Sixteen Substitutions in a Nanobody Against a STAS/SEC14 Domain

The most distinctive residue of this site is a tyrosine, a broad aromatic ring that can meet a binder through its face and also offers a polar hydroxyl. It belongs to the target, a bacterial STAS/SEC14 domain-containing protein, whose sequence may be one domain of a longer chain.

Target sequence: MNPEVSFDHPSRIITMRFVGTVNYDTLIGFMTHLLEHPEFNQEYDGICDTRDAVLELSYEDLIKFRAWLETRDRDGKSRGRWAIVADTNLNYATSRMWEGLSAGYYASLRVFKNEEDALAWLHARA

The tyrosine is Tyr59. Near it in the site are polar and charged side chains such as Ser58, Asp61 and Arg96, and greasy ones such as Leu90, Ala93 and Met97. The binder is a nanobody, a single antibody domain that usually meets its target through three loops, CDR1, CDR2 and CDR3. Residues are numbered sequentially along each chain, not by an antibody scheme.

Starting binder sequence: EVQLVESGGGLVQTGGSLRLSCTASGSISSFDLMGWYRQVPGTQYELVAGIFSGGYTFYEDSVKGRFTISRDNAKNTLYLQMNSLKPEDTGMYYCAGLSRRNRAISWGQGTQVTVSS

Predicted complex (target, then binder):
């Protein structure tokens, strides 16, 4: 099942909705699709919604993911603020790990338990 | 299946300290993630602090700076040092571990922490 990606150009927000099991290979495929999307804009903020997914990503997977992102840094990827919505204990813990391991890559990244709080944060001043 | 047993809970006054221990029946290196959860009866479990196999730690905002999670692989024990305790820290504290191999979650039976004013 493929993740859904949408672009709200008036608000300058990218929404990525994960479904099903997300492991390293599917994460890389999804991120490649996003970064090569014709509407992708590195200045937009983003929401990664994991509520319909199960994140099966280890510490080692996320270390590899960080390194992979850095190889693509020439495109100025993810200069905005990114919110992760995670409402299960597993997804929340995994997302908090990524929050720490991604320090310095995003303008800011935060983890929320519901979409309302994530949107409020993205609409608040930086 | 690795079993987890918590200890170290009790009654303490506001401003006091407690150290929780979580001893595993097998190697804690078998977990990719271990953490401490707490629950006030009738509410959902709140993840308080976690530590990953690589040593990365994280904390809920409400305890950051007051609580410290750590582990001793030789003793197969996870710790939570809780300082500057507040009445709102009162609850049942659970140790949990996420298996590296099959992603199964092991839970302990909990230890009560009560902080009096």
């Amino acid at each position: 099942m493929n993740p859904e990606v949408s672009f709200d150009h008036p608000s300058r927000i990218i929404t990525m909705r994960f479904v099903g099991t997300v492991n390293y290979d599917t994460l890389i495929g999804f991120m490649t699709h996003l970064l090569e999307h014709p509407e992708f804009n590195q200045e937009y903020d983003g929401i990664c919604d994991t509520r319909d997914a199960v994140l099966e990503l280890s510490y080692e997977d996320l270390i590899k993911f960080r390194a992979w992102l850095e190889t693509r840094d020439r495109d100025g990827k993810s200069r905005g603020r990114w919110a992760i919505v995670a409402d299960t204990n597993l997804n929340y813990a995994t997302s908090r790990m990524w929050e720490g391991l991604s320090a310095g890559y995003y303008a800011s990244l935060r983890v929320f338990k519901n979409e309302e709080d994530a949107l409020a944060w993205l609409h608040a001043r930086a | 299946e690795v079993q987890l047993v918590e200890s170290g809970g009790g009654l303490v006054q506001t401003g006091g300290s407690l150290r929780l221990s979580c001893t595993a029946s097998g190697s804690i290196s078998s977990f990719d993630l271990m953490g401490w959860y707490r629950q006030v009866p009738g509410t959902q479990y709140e993840l308080v602090a976690g530590i990953f196999s690589g040593g990365y730690t994280f904390y809920e905002d409400s305890v950051k700076g007051r609580f410290t999670i750590s582990r001793d692989n030789a003793k197969n024990t996870l710790y939570l040092q809780m300082n500057s305790l507040k009445p709102e820290d009162t609850g049942m504290y659970y140790c949990a571990g996420l298996s590296r191999r099959n992603r199964a979650i092991s839970w302990g039976q909990g230890t009560q922490v009560t902080v009096s004013s």

The structures and binding effects described here are all computed estimates, and only experiment could confirm them. For the starting design, the model does not settle on a trustworthy placement against the target. Each step below is compared with the running best, which at first is this starting design.

The first step makes two substitutions in CDR2 of the binder, Gly54Ile and Phe58Tyr. Binding to the target is what is examined for this double variant, and the predicted result is a loss relative to the running best, which stays as it was. Neither the old nor the new model places these side chains reliably, so no contact explains the loss. Because the two changes come together, it cannot be assigned to either one.

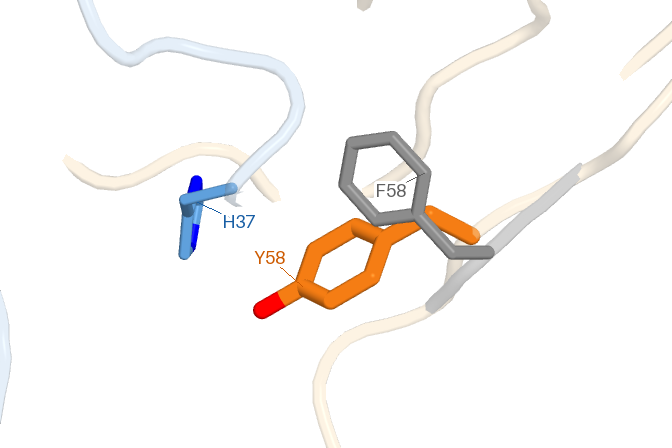
Close-up of Phe58Tyr near His37 of the target, with the old side chain in gray, the new one in orange and the target in blue; the old binder is laid onto the new pose. Here and below, any dashes link polar atoms that lie close in one sampled model; the text follows the consensus of the predictions, so the two can differ.

The next step is a single substitution in CDR1, Leu33Phe. It is predicted to make the binder bind the target worse, and the starting design remains the running best. Phenylalanine is larger than leucine and aromatic, but with no dependable placement before or after, the contacts cannot say whether size is the problem.

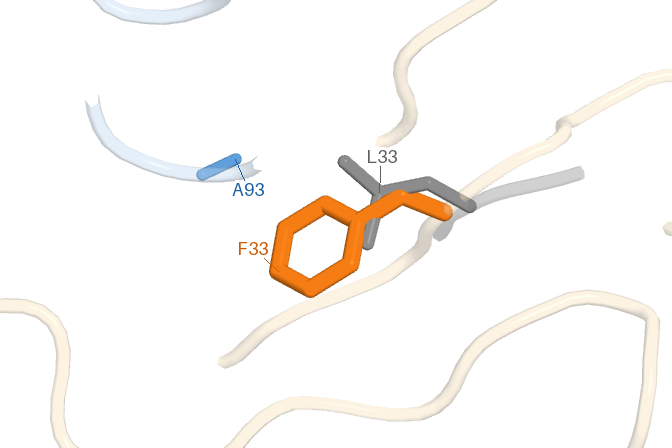
Close-up of Leu33Phe in the binder, with Ala93 of the target.

The third step pairs Ser53Ile in CDR2 with Arg100His in CDR3. Together these substitutions are predicted to boost affinity for the target, and the pair is carried forward as the new running best. The model now gives both side chains a definite place: Ile53 lies against the target's Tyr59, and His100 against its Ser58. A nonpolar side chain plausibly suits the tyrosine ring better than a small polar serine, but the pairing leaves each substitution's share unknown.

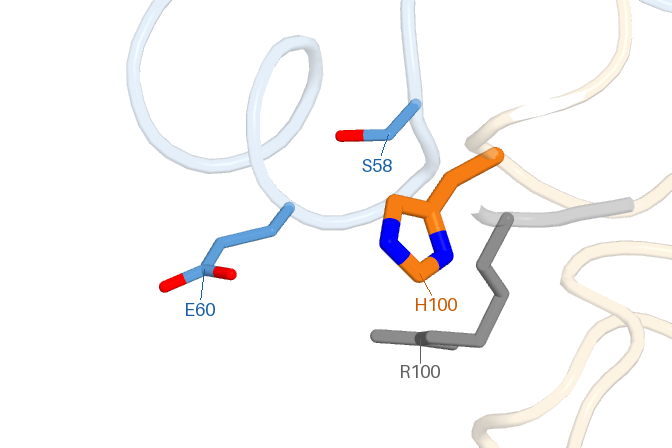
Close-up of Arg100His in the binder, with Ser58 and Glu60 of the target.

The fourth step returns to CDR2 with Phe58Asn. Binding to the target is examined for this variant, and the predicted result is a large loss relative to the running best, which is kept. In the running best, Phe58 lies against the target's Arg96; with asparagine, no reliable contact remains. A likely reason is that an aromatic ring can cover the long, positively charged arginine side chain, whereas asparagine is small and polar.

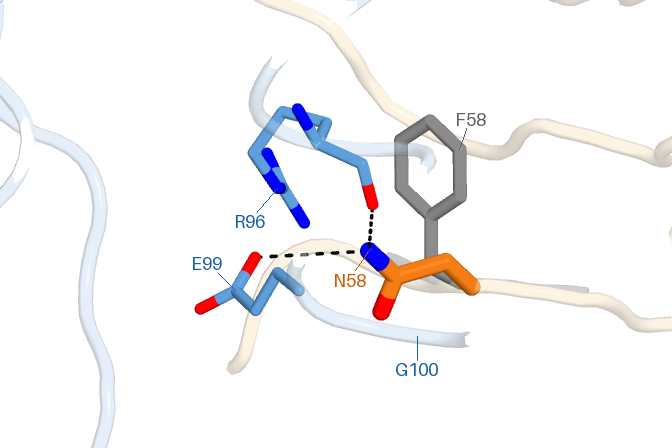
Close-up of Phe58Asn in the binder, with Arg96, Glu99 and Gly100 of the target.

The fifth step is Arg103Lys, in CDR3. It is predicted to make the binder bind the target no differently, and the running best is left unchanged. Arg103 forms a salt bridge with the target's Glu56, while Lys103 still lies against that residue without the salt bridge being modelled. Both side chains are long and positively charged, which may be why the exchange matters so little.

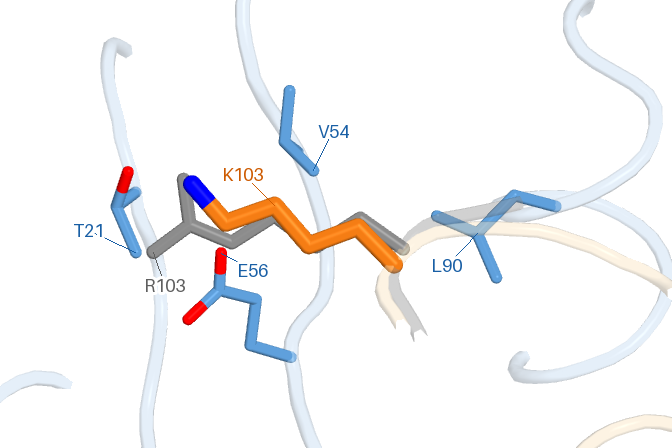
Close-up of Arg103Lys in the binder, with Thr21, Val54, Glu56 and Leu90 of the target.

The sixth step changes two loops at once, with Ile53Met in CDR2 and His100Tyr in CDR3. The pair is predicted to compromise affinity for the target severely, and it is not carried forward. The contacts of Ile53 with the target's Tyr59 and of His100 with its Ser58 both disappear, as the model no longer finds a dependable placement. Methionine is nonpolar like isoleucine, so polarity alone does not account for the result, and the two substitutions cannot be told apart.

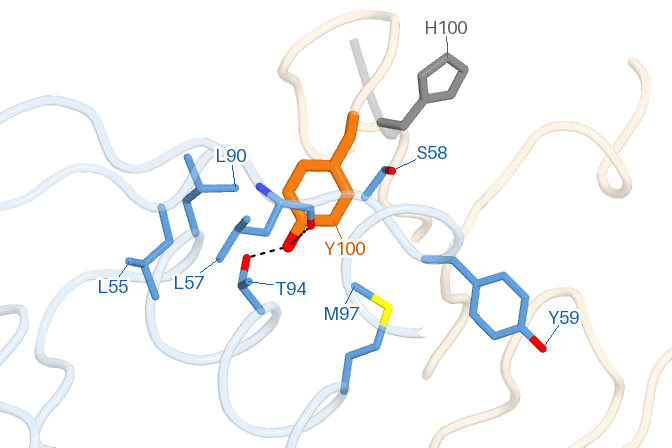
Close-up of His100Tyr in the binder, with Leu55, Leu57, Ser58, Tyr59, Leu90, Thr94 and Met97 of the target.

The seventh step is Asp32Lys, in CDR1. Binding to the target is examined for this variant, and the predicted result is a large loss relative to the running best, which stands. Asp32 rests against the target's Ser58 and Tyr59, and its side chain hydrogen-bonds to the backbone of that tyrosine. Lys32 has no reliable contact. The substitution replaces a short, negatively charged side chain with a long, positively charged one, so the loss probably reflects that reversal of charge and change of size.

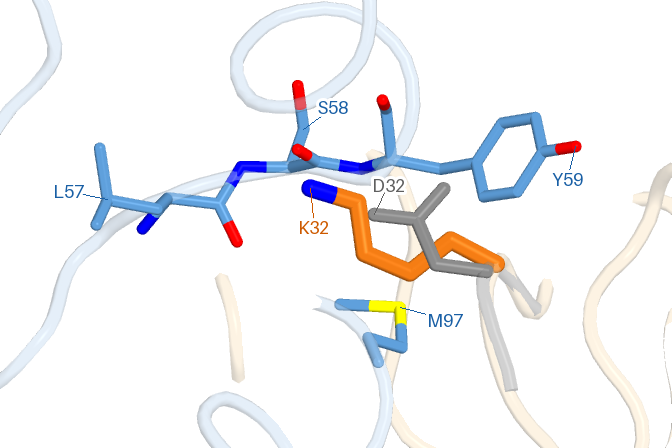
Close-up of Asp32Lys in the binder, with Leu57, Ser58, Tyr59 and Met97 of the target; the variant is laid onto the earlier design's pose.

The eighth step tries a second replacement at a CDR2 position already seen, Phe58Leu. It is predicted to make the binder bind the target much worse, and the running best is retained. The contact between Phe58 and the target's Arg96 is again lost from the model. Leucine is nonpolar but has no ring, so, taken with the asparagine result, this suggests that greasiness alone is not enough here and that the aromatic group matters.

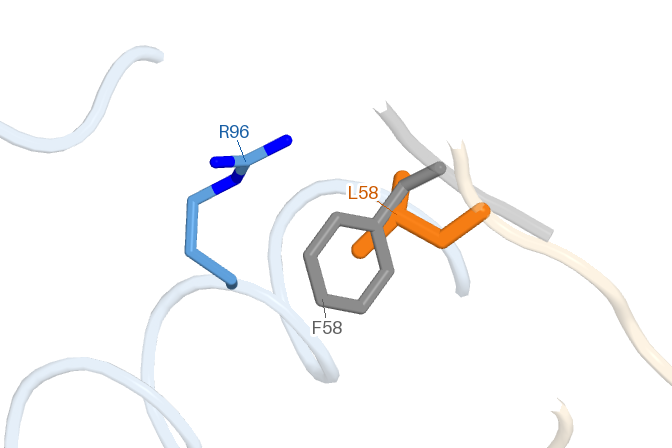
Close-up of Phe58Leu in the binder, with Arg96 of the target.

The ninth step is Gly54Asn, in CDR2. This substitution is predicted to boost affinity for the target, and it enters the running best. Gly54 makes only slight contact with the target's Tyr59, whereas Asn54 lies against that residue and hydrogen-bonds to it. A plausible reason is that asparagine supplies a polar side chain where glycine has none. Other contacts shift too: the binder's Phe52 moves from Arg96 to Leu101 of the target, Ile105 gains Leu90, Asp32 loses Ser58, and the salt bridge between Arg103 and Glu56 is gone.

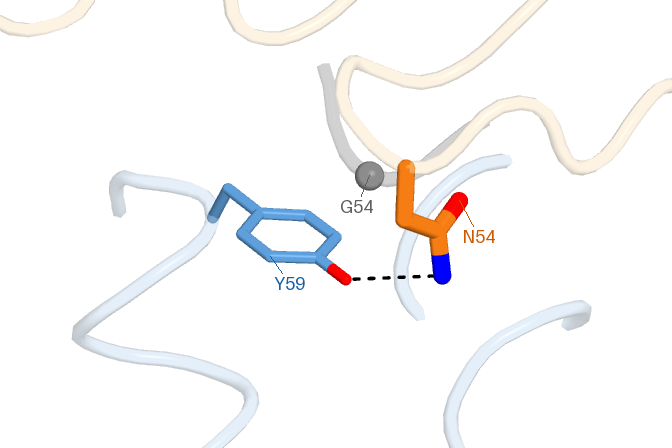
Close-up of Gly54Asn in the binder, with Tyr59 of the target.

The tenth step is Ile53Thr, in CDR2. Binding to the target is examined for this variant, and the predicted result is a large loss relative to the running best, which is unchanged. Ile53 lies firmly against the target's Tyr59, while Thr53 only grazes it. Threonine is branched like isoleucine but smaller and more polar, which probably weakens the nonpolar contact with the ring.

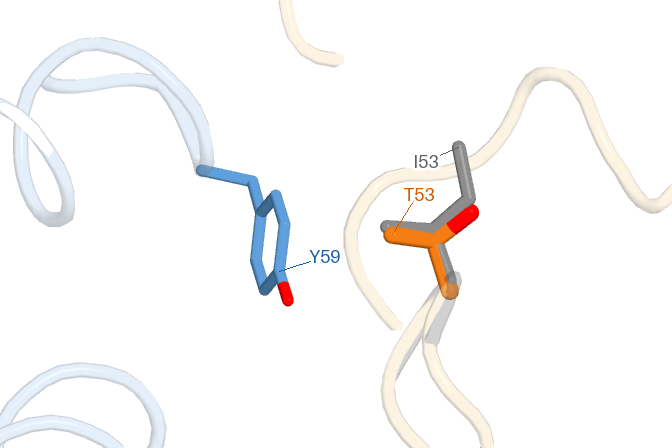
Close-up of Ile53Thr in the binder, with Tyr59 of the target.

The eleventh step stays at that position with Ile53Ser. It is predicted to make the binder bind the target much worse, and it is set aside. This restores the serine of the starting design, now among the other accepted substitutions, and the contact with the target's Tyr59 is no longer reliably modelled. Serine is small and polar, so the result agrees with the idea that this position favors a nonpolar side chain.

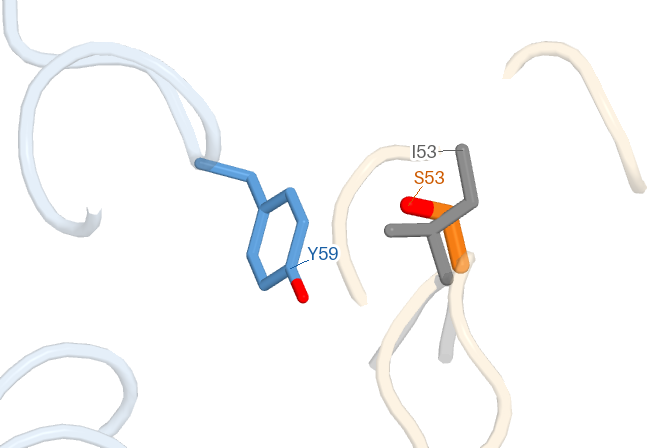
Close-up of Ile53Ser in the binder, with Tyr59 of the target.

The twelfth step is Arg103Gln, in CDR3. This substitution is predicted to boost affinity for the target, and it joins the running best. Arg103 rests against the target's Glu56; Gln103 keeps that contact, and its side chain adds a hydrogen bond to the backbone of Leu57. The positive charge therefore seems unnecessary here, and a neutral polar side chain may be enough.

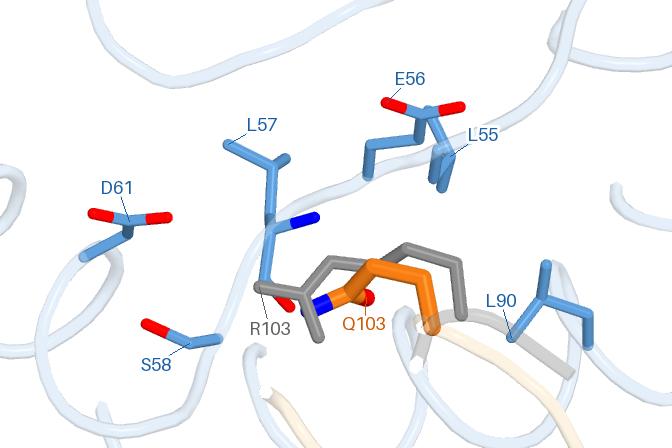
Close-up of Arg103Gln in the binder, with Leu55, Glu56, Leu57, Ser58, Asp61 and Leu90 of the target.

The thirteenth step tests Ile53Thr again, now alongside Gln103. Binding to the target is examined for this variant, and the predicted result is a loss relative to the running best, which is kept. This time Thr53 does remain against the target's Tyr59, as Ile53 does, so the listed contact does not explain the loss. Threonine's greater polarity remains a possible reason.

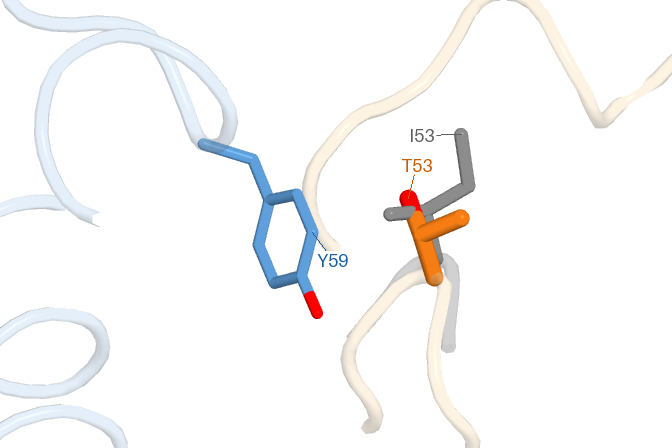
Close-up of Ile53Thr in the binder that carries Gln103, with Tyr59 of the target.

The fourteenth step is His100Leu, in CDR3. It is predicted to make the binder bind the target better, and it is carried forward. His100 has only a light contact with the target's Ser58, whereas Leu100 lies against Thr94 and Met97. Nonpolar leucine plausibly suits the greasy methionine better than histidine does. Nearby, the binder's Arg101 gains a hydrogen bond to Ser58 and a salt bridge with Asp61, and Gln103 reaches Val54, while Asp32 loses Met97 and Ile105 loses Asn89.

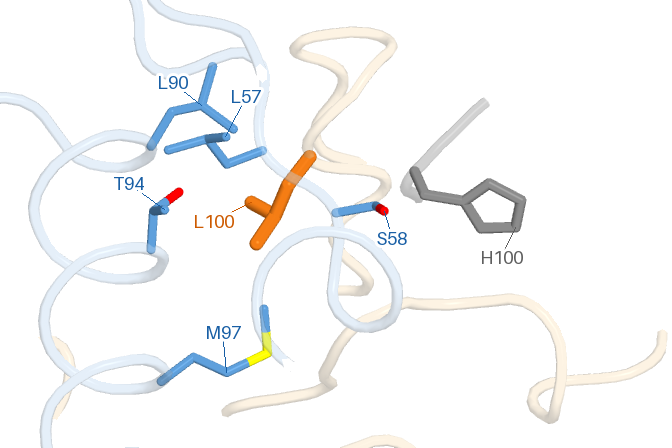
Close-up of His100Leu in the binder, with Leu57, Ser58, Leu90, Thr94 and Met97 of the target; the old binder is laid onto the new pose.

The fifteenth step is Ile53Val, in CDR2. This substitution is predicted to spare affinity for the target, and the running best keeps its isoleucine. Val53 lies against the target's Tyr59 just as Ile53 does. Both side chains are branched and nonpolar, which probably makes them near equivalents here.

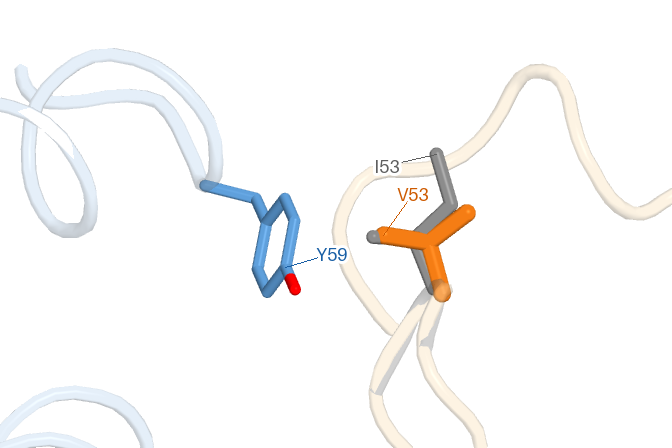
Close-up of Ile53Val in the binder, with Tyr59 of the target.

The sixteenth step combines Leu33Ile in CDR1 with Phe52Ala in CDR2. Binding to the target is examined for this double variant, and the predicted result is a gain over the running best, so both are accepted. Ile33 keeps the contact with the target's Ala93 and adds Met97. Ala52 keeps only Met97, giving up Tyr59, Gly100 and Leu101. The contacts do not explain why losing so much surface at position 52 should be tolerated, and the two effects cannot be separated.

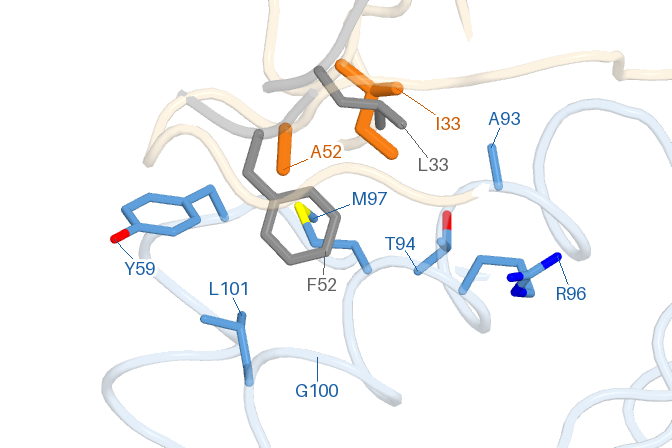
Close-up of Leu33Ile and Phe52Ala in the binder, with Tyr59, Ala93, Thr94, Arg96, Met97, Gly100 and Leu101 of the target.

That design is the overall best, and it is predicted to bind far better than the starting one. It differs from the start at six positions: Ile33, Ala52, Ile53, Asn54, Leu100 and Gln103. Its interface is now modelled with confidence.

Final binder sequence: EVQLVESGGGLVQTGGSLRLSCTASGSISSFDIMGWYRQVPGTQYELVAGIAINGYTFYEDSVKGRFTISRDNAKNTLYLQMNSLKPEDTGMYYCAGLSLRNQAISWGQGTQVTVSS

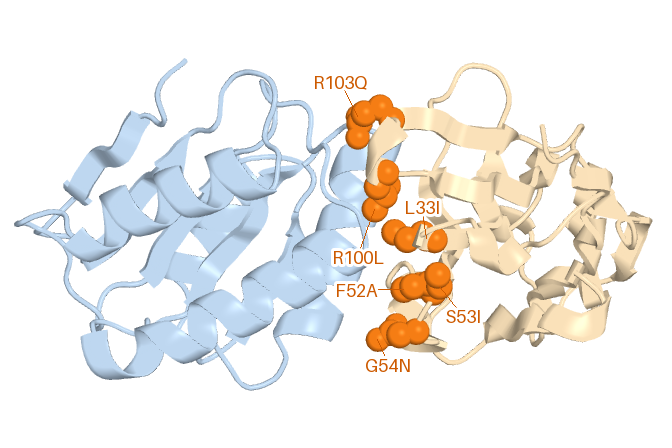
The whole final complex, with the target in pale blue, the binder in pale orange and the side chains that differ from the start as orange spheres.

What this target wants from a binder, as far as the predictions show, begins at its Tyr59. Opposite that ring, binder position 53 favors a branched, nonpolar side chain, isoleucine or valine; threonine and serine are best avoided. Position 54 favors asparagine over glycine, although in the final model Asn54 keeps its contact with Tyr59 without the hydrogen bond. Position 32 favors aspartate, which hydrogen-bonds to the tyrosine's backbone, and lysine there is strongly disfavored.

Against the target's Arg96, position 58 favors phenylalanine over asparagine or leucine. Tyrosine there was tried only together with Ile54, so its own effect is open. In CDR3, position 100 favors leucine over histidine, beside Thr94 in the final model, and position 103 favors glutamine, while arginine and lysine are predicted to be equivalent to each other. The final model also shows Arg101 in a salt bridge with Asp61, and Leu98 and Ile105 against Leu90, but none of these three was varied.

Some doubts remain. Ile33 and Ala52 are favored only as a pair, and Met53 and Tyr100 are disfavored only as a pair. The predictions favor matching the character of each patch, nonpolar against the tyrosine ring, aromatic against the arginine and polar where a backbone can be reached, rather than simply adding bulk.